# Binder substitutions at a predicted interface with YqfC

The target is sporulation protein YqfC from Lachnospiraceae.

Target sequence: MKRKLGDFSGKLGDSLQIPKDLSYKEAVLTLTGSRELYIENYKCIRQYQDTCIILLSKRNKIQIEGKNLLILYYTDVEMKISGNINKILFL

Starting minibinder sequence: ERRLYRFYFDGASSPEDRRIAVLISQVLPSENGEEIFEKYVEQKGYSAEELKRRVKGLFEEFFPDPEERRKVIRKFERVVKRLEKKEAENQ

The two are predicted to dock like this:
């Protein structure tokens, strides 16, 4: 059975109200081995394939190459990717 | 920015079902989402019928506002129409 938590509308309670172009922070990537990638401060998804995920960040496109890539969860500012991660490119 | 979504996989859904849910909920409504989604569909080789089956119910689930839902469904329908045309040409 598929189960889903509902969406969160609005902003987190302690966040400052900052204009959009000033609120973007540098992307922070945290690898757990080559099997999990946690990303903070991404802007949007540019490509999502099981072998390639491309994200837009403040300064770069971030290209994640591998096999069986899967976004395990996401919010508007963070996501976690699982799979066999072979390369991470900043373009 | 629209909504903060958190999607949890609860055992019964396949990894592919999760990829489709992310593509519908986060990618397709974005500025370049129709192109990104179509590239995914083409690379996976879905038939139009299989694609329609996999997305059943997702638009209502992720887009409770009828105007937003209609806009996203229109993007999806354009992709399906191009896919159906391609299938007819290959018969």
């Amino acid at each position: 059975m598929k189960r889903k938590l509902g969406d969160f509308s609005g902003k987190l309670g302690d966040s400052l109200q900052i204009p959009k172009d000033l609120s973007y922070k540098e992307a922070v990537l945290t690898l757990t081995g080559s099997r999990e990638l946690y990303i903070e401060n991404y802007k949007c998804i540019r490509q999502y394939q099981d072998t390639c995920i491309i994200l837009l960040s403040k300064r770069n496109k971030i290209q994640i190459e591998g096999k069986n890539l899967l976004i395990l969860y996401y919010t508007d500012v963070e996501m976690k990717i699982s799979g066999n991660i072979n390369k991470i490119l900043f373009l | 920015e629209r909504r903060l979504y958190r999607f949890y996989f609860d055992g019964a859904s396949s990894p592919e079902d999760r990829r489709i849910a992310v593509l519908i909920s986060q990618v397709l409504p974005s500025e370049n989402g129709e192109e990104i989604f179509e590239k995914y569909v083409e690379q996976k080789g879905y038939s139009a019928e299989e694609l329609k089956r996999r997305v059943k119910g997702l638009f209502e689930e992720f887009f409770p506002d009828p105007e937003e839902r209609r806009k996203v469904i229109r993007k999806f329908e354009r992709v399906v129409k191009r896919l159906e045309k391609k299938e007819a040409e290959n018969q």

All structures and binding outcomes described here are computed, and none has been measured.

## The N-terminal segment and helix 1

Step 1. R3->V/L4->I/P15->W is predicted to impair binding relative to the template, meaning the best design so far, here the starting sequence. In the binder, P15 of helix 1 rests against target L70, L4 grazes target T75 and D76, and R3 has no lasting partner. Tryptophan may be too bulky for the proline's place, but the variant cannot be positioned reliably, and no single substitution can be blamed.

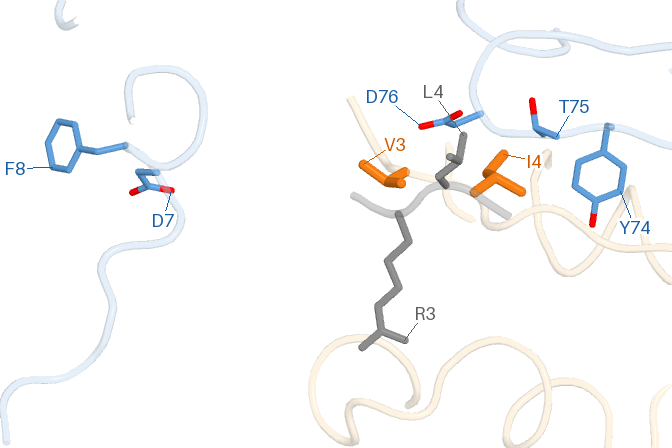
L4->I and R3->V near target Y74, T75 and D76, with old side chains in gray, new ones in orange and target residues in blue. In every panel, a dashed line is a polar contact in that particular model; the discussion ignores those that don't recur across predictions.

Step 2. What R19->Y/L58->M does is reduce predicted binding. Binder R19 lies against target Y48 and D50 and hydrogen-bonds to the backbone of target L69, whereas binder L58 makes no persistent contact. No dependable complex emerges, perhaps because tyrosine lacks the flexible reach and positive charge of arginine.

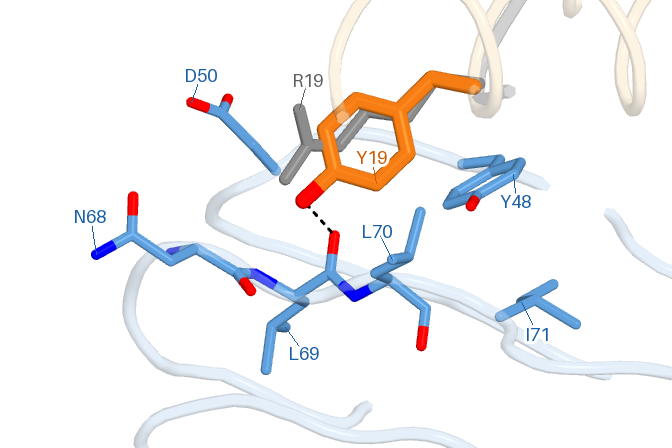
R19->Y beside target Y48, D50, L69 and L70.

Step 3. If Y5->F/V22->I/F62->Y is made, binding is expected to be poorer. Binder Y5 and V22 both touch target Y74, V22 also meets target Y48, and binder F62 brushes target K4. Each substitution only adds or removes a hydroxyl or methyl group, yet together they leave the binding mode uncertain. Crowding at binder position 22 is one possible cause.

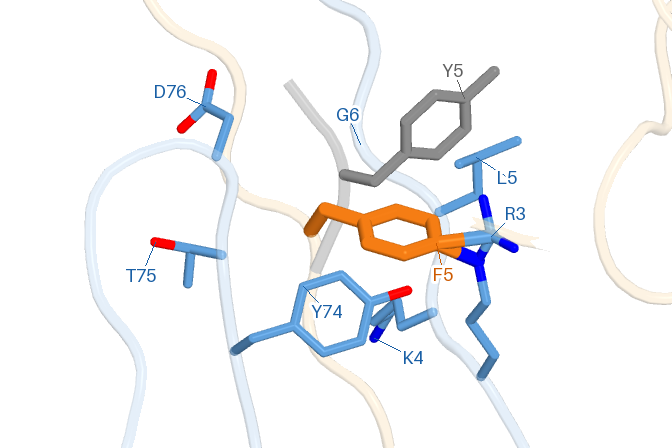
Y5->F near target Y74, T75 and D76.

Step 4. The modelled affinity of the S30->E variant is lower than that of the template. Binder S30, in the loop after helix 1, has no stable contact with the target, and the variant has no reliable placement, so the contacts do not explain the loss.

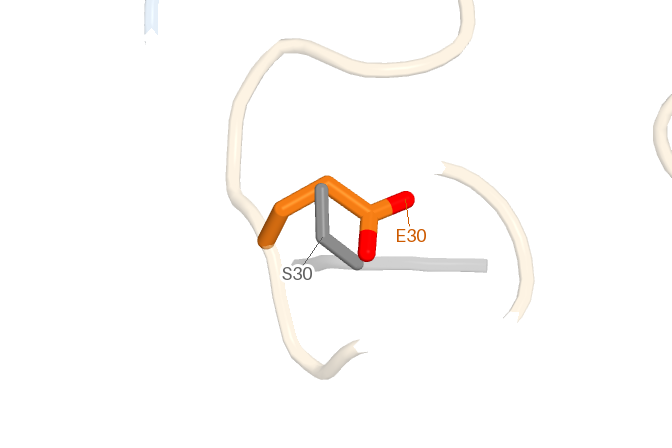
S30->E, with the variant laid onto the template's pose and no target residue close enough to draw.

Step 5. R6->Q/R18->Q probably makes little difference to binding, according to the prediction. Binder Q18 leans on target L70 as the arginine did, suggesting that this contact needs no charge, and binder Q6 sits more fully against target Y73. The binder shifts, bringing its R2 to target V77, its Y8 to target R3 and its E61 into a salt bridge with target K2. These contacts bring no net advantage, and the pair is not retained.

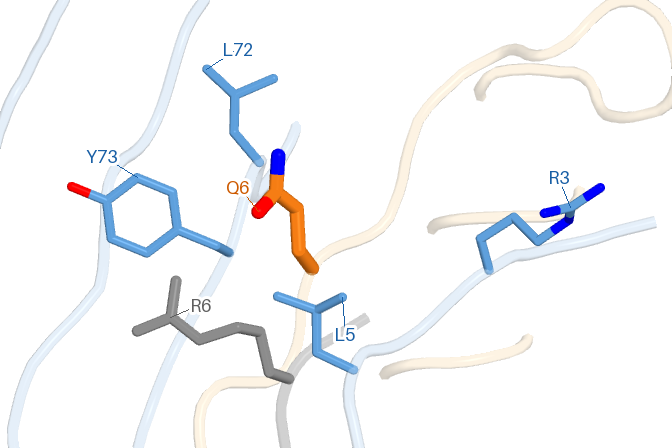
R6->Q near target L72 and Y73, with the old binder laid onto the new pose.

## Helix 1 and its flanking loops

Step 6. The effect of D10->P/S25->K/N32->L/F62->L is to reduce predicted binding. Of the binder residues replaced, only S25 is well engaged, through a hydrogen bond to target Y74. A long, charged lysine may fit poorly there, although four simultaneous substitutions and an unresolved complex leave the cause open.

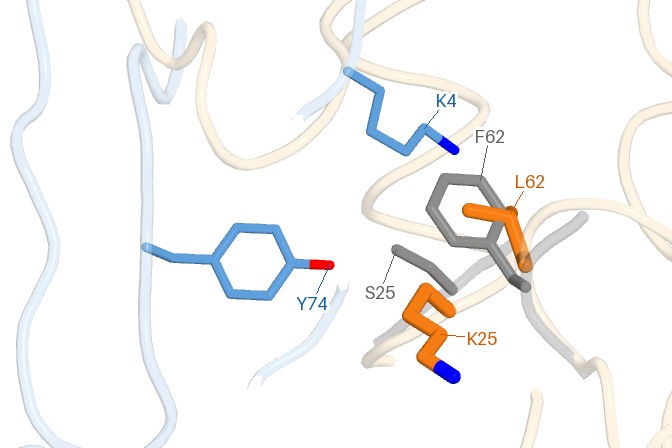
S25->K and F62->L with target Y74 and K4, the variant laid onto the template's pose.

Step 7. If S13->N is made, binding is predicted to be poorer. Binder S13 lies in the loop before helix 1 without a regular target partner, and the variant settles into no clear orientation. An effect on loop shape is conceivable, but the contacts offer no explanation.

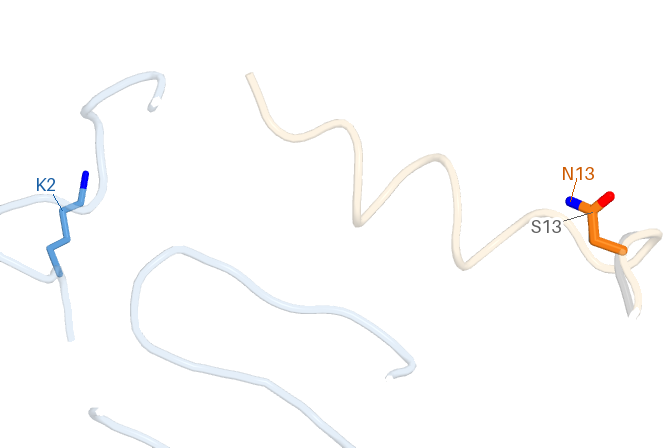
S13->N near target K2.

Step 8. What the L4->M/D10->A/A12->L/L23->Q variant does to computed binding, relative to the template, is reduce it. Binder L23 lies against target Y48, while the three loop residues touch the target lightly at most. Polar glutamine may cover that aromatic ring less well than leucine, though there is no trustworthy complex to confirm it.

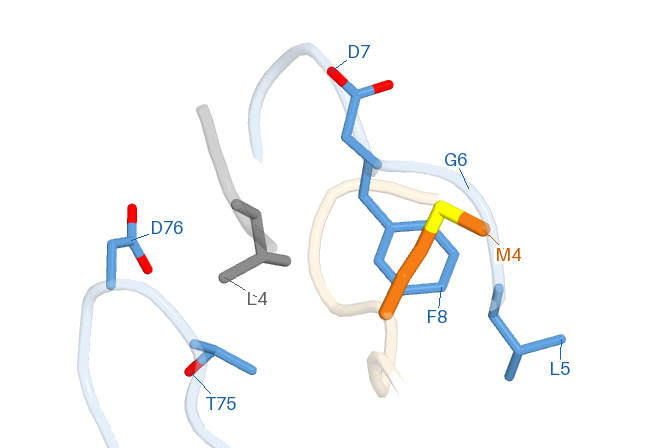
L4->M near target T75 and D76, with the variant laid onto the template's pose.

Step 9. The F7->L/A12->Y/F62->V variant has a lower predicted affinity than the template. Binder F7, on strand 1, skims target L72 and Y74, binder F62 skims target K4, and binder A12 has no consistent partner. The variant's placement is uncertain; removing two aromatic rings and adding one elsewhere could disturb the binder's own packing.

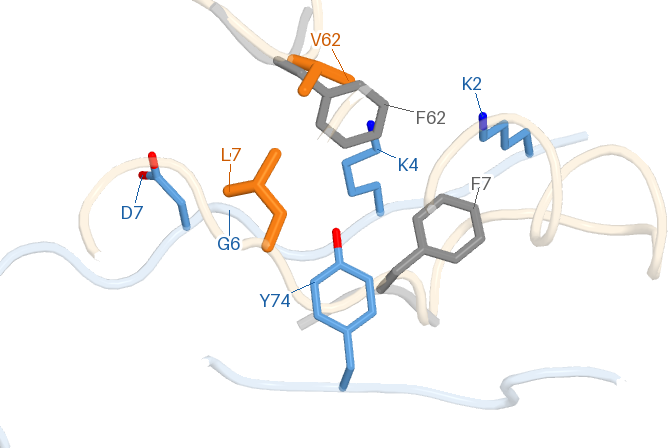
F7->L and F62->V near target Y74 and K4, with the variant laid onto the template's pose.

Step 10. R3->L/L23->M/K39->R is expected to impair binding. The substitutions preserve hydrophobicity at binder position 23, against target Y48, and charge at binder position 39, which hydrogen-bonds to target Q47. Even so, no convincing complex forms. Side-chain shape may matter, or the loss of binder R3 may act indirectly.

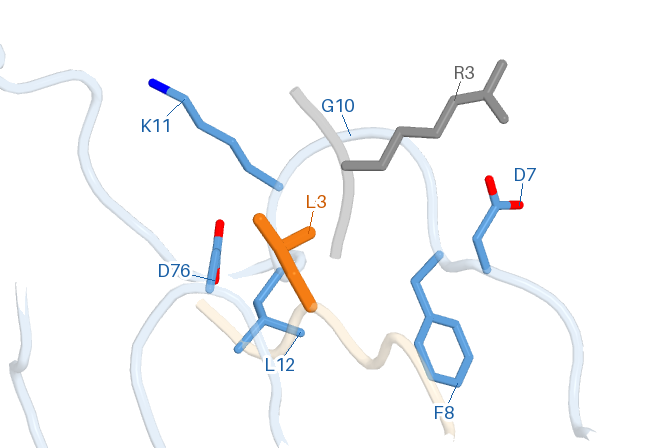
R3->L near target D7, F8 and D76, with the variant laid onto the template's pose.

Step 11. What E1->D/F7->L/R18->I/L58->R does is weaken modelled binding, so the starting sequence remains the template. Binder E1 sits near the like charge of target D76, and aspartate keeps that charge. Isoleucine shortens the side chain facing target L70, while arginine at binder position 58 may unsettle helix 4. Without a reliable bound structure, these possibilities cannot be separated.

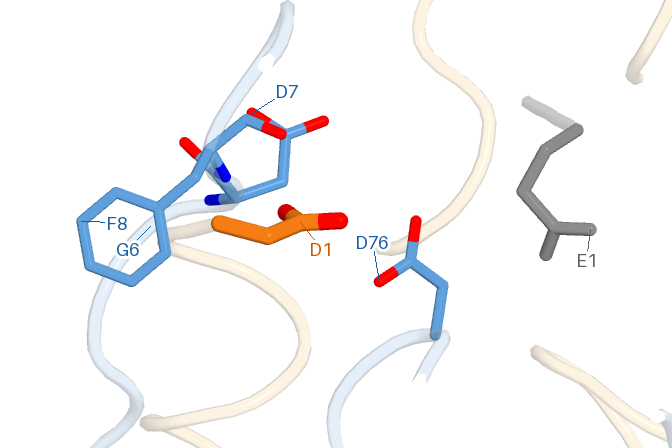
E1->D near target D7 and D76, with the variant laid onto the template's pose.

## Helices 1 and 2 opposite target I45, Q49 and Y74

Step 12. If P29->T is made, binding is predicted to be far better, and this variant becomes the template. Binder P29, at the end of helix 1, has no steady partner, and threonine only grazes target Y74. The binder nevertheless repositions: its Q26 trades a hydrogen bond with target Y42 for one with target Y74, its I36 meets target I45 as its V27 withdraws, and its R2 reaches target D76. Replacing proline restores a backbone NH and relaxes a conformational restriction, which may let the helix seat more favorably.

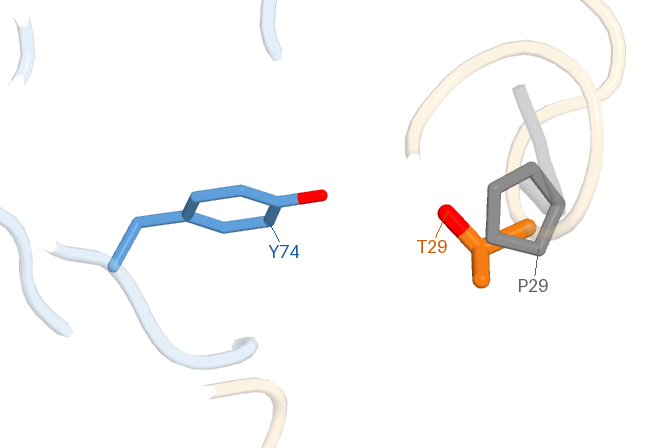
P29->T beside target Y74.

Step 13. What the Q26->I/K39->S variant does to predicted binding is improve it, and both substitutions are carried forward. Binder I26 stays against target I45 and Y74, now hydrogen-bonding to the tyrosine through its backbone. Binder S39 bonds to target Q49 through its side chain, where K39 used its backbone. The backbone of binder S25 and the side chain of binder T29 also gain hydrogen bonds to target Y74. Isoleucine plausibly suits this largely nonpolar patch, though serine may share the credit.

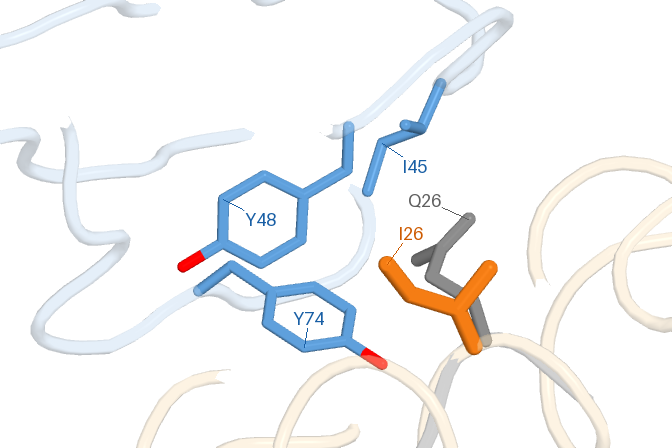
Q26->I among target I45, Y48 and Y74, with the old binder laid onto the new pose.

Step 14. The computed affinity of the S30->I/Y40->R variant is far lower than the template's. Binder Y40, on helix 2, rests on target Q49, and binder S30 lightly touches target I45. The variant has no well-defined placement. Exchanging a flat ring for a flexible cation, or putting a branched hydrophobic residue in the loop, could each be responsible.

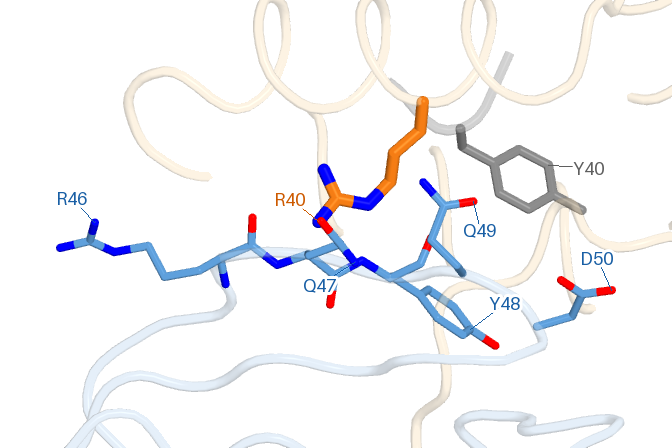
Y40->R near target R46, Q47 and Q49, with the variant laid onto the template's pose.

Step 15. R6->H/I36->M is predicted to impair binding severely. In this template, binder R6 lies against target T75 and forms a salt bridge with target E78; the shorter, mostly neutral histidine does neither. Binder M36 still covers target I45, R46 and Q47, but the binder moves, and its S25, I26 and T29 lose their hydrogen bonds to target Y74. Either substitution could drive the shift. Any need for arginine appears to depend on context, since glutamine is tolerated in step 5, when the template lacks that salt bridge.

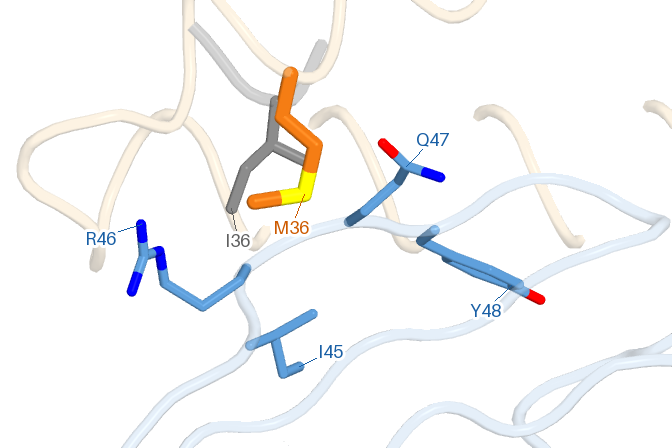
I36->M beside target I45, R46, Q47 and Y48.

Step 16. What R6->F/F9->Y/I26->D does is reduce predicted binding sharply, leaving no credible complex. Aspartate puts a charge where binder I26 nestles against target I45 and Y74, a site where shedding water would probably be costly. Phenylalanine also cannot keep the salt bridge from binder R6 to target E78. Binder F9 only brushes target I71 and L72, and its part is unclear.

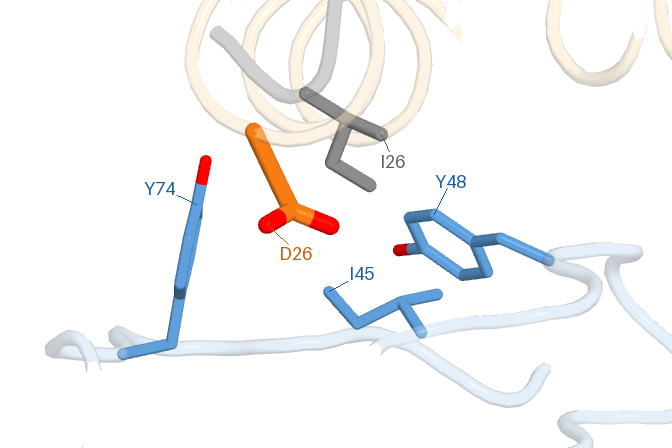
I26->D among target I45, Y48 and Y74, with the variant laid onto the template's pose.

## Helix 1 and the loops around target Y48, Y74 and D76

Step 17. If R3->K/V22->A/N32->V is made, binding is expected to be better, and all three enter the template. Binder V22 touches target Y48, I71 and Y74, whereas alanine retains only target Y48. Binder V32 grazes target I45 as well as R46, and binder K3 stays unengaged. Meanwhile, binder Y5 gains contact with target T75 and D76, including a backbone-to-backbone hydrogen bond to the latter. A smaller residue at position 22 may allow closer seating, which agrees with step 3, although neither step isolates it.

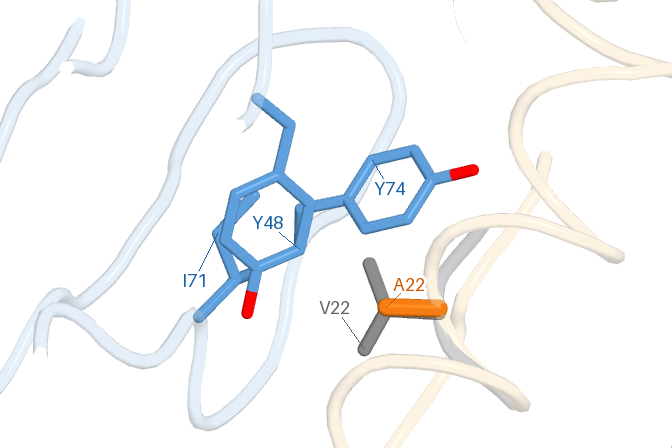
V22->A beside target Y48, I71 and Y74.

Step 18. What the S13->G variant does to modelled binding is essentially nothing, and it is not kept. The binder shifts, but neither residue holds a contact with the target. This loop position seems to tolerate glycine, unlike the larger asparagine tried on the starting sequence.

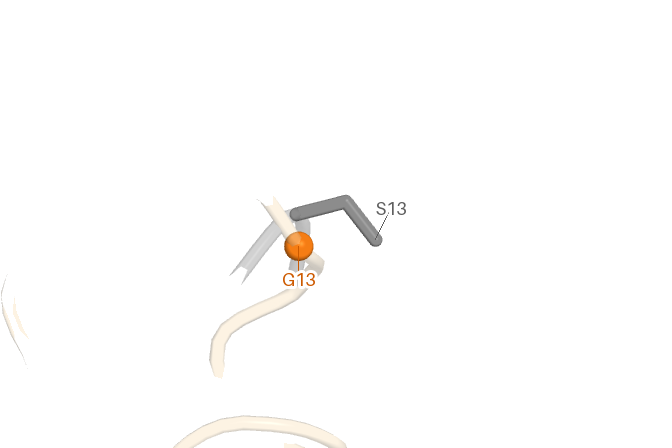
S13->G, with the old binder laid onto the new pose and no target residue close enough to draw.

Step 19. The predicted affinity of the L4->F/S25->A/S30->E/E68->D variant is higher than the template's, and the set is adopted. Binder F4 lies more fully against target D76, while binder Y5 loses its packing against target Y74, T75 and D76. Binder A25 gives up the serine's side-chain hydrogen bond to target Y74 but keeps the backbone bond and packing. Binder E30 preserves a hydrogen bond to the backbone of target I45 and adds packing there; binder D68 has no lasting contact. S30->E is unfavorable alone in step 4, so either the loop's new proximity to target I45 changes its effect or the other substitutions compensate.

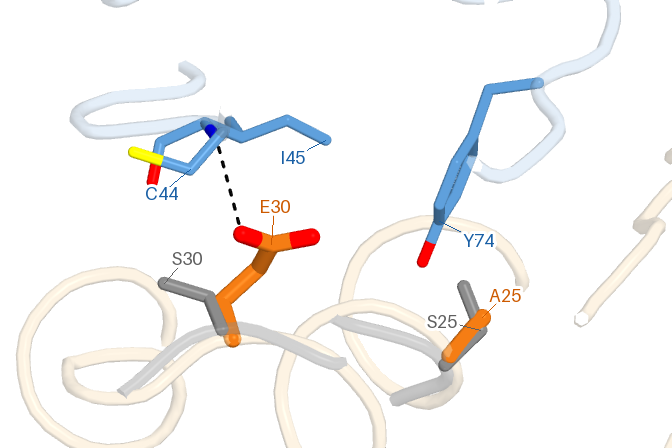
S25->A and S30->E near target C44, I45 and Y74.

## The whole interface

The step 19 variant is the best design overall, with a confidently modelled interface and far better predicted binding than the start. It carries R3->K/L4->F/V22->A/S25->A/Q26->I/P29->T/S30->E/N32->V/K39->S/E68->D.

Final sequence: ERKFYRFYFDGASSPEDRRIAALIAIVLTEEVGEEIFESYVEQKGYSAEELKRRVKGLFEEFFPDPEDRRKVIRKFERVVKRLEKKEAENQ

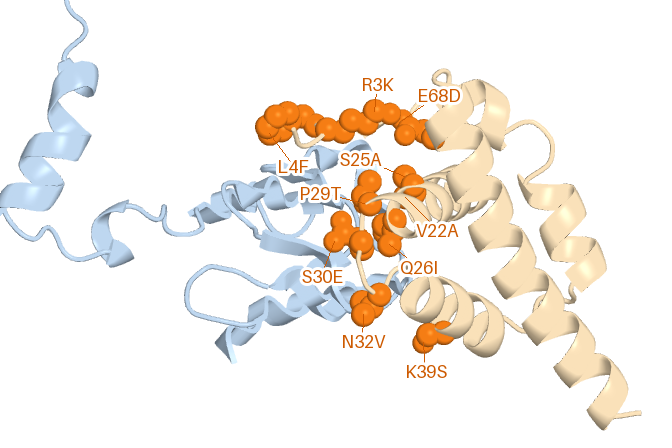
The whole final complex, with the target pale blue, the binder pale orange and side chains that differ from the start as orange spheres.

The predictions favor a binder that presents small or nonpolar helix 1 side chains to target I45, Y48 and Y74: alanine at 22 and 25, leucine at 23 and isoleucine at 26. Threonine in place of binder P29 is the only substitution shown to help alone, and it ultimately joins the backbones of binder A25 and I26 in hydrogen-bonding to target Y74. Alongside, binder F7 and F9 pair their backbones with target Y74 and L72, and binder Y8 adds an aromatic contact with target Y73.

Around this center, the favored design sets binder I36 against target I45, R46 and Q47, and offers target Q49 a small hydroxyl at binder position 39 and an aromatic ring at 40. Binder R2 and K44 form salt bridges with target D76 and D50, respectively, while the long side chains of binder R19 and E30 reach the target backbone.

The predictions disfavor proline at binder position 29 and variants that put charge at 25 or 26, add bulk at 22, or replace R19, L23, I36, Y40 or an engaged R6. Apart from the proline, these cautions come from combined substitutions and are less certain for any one position.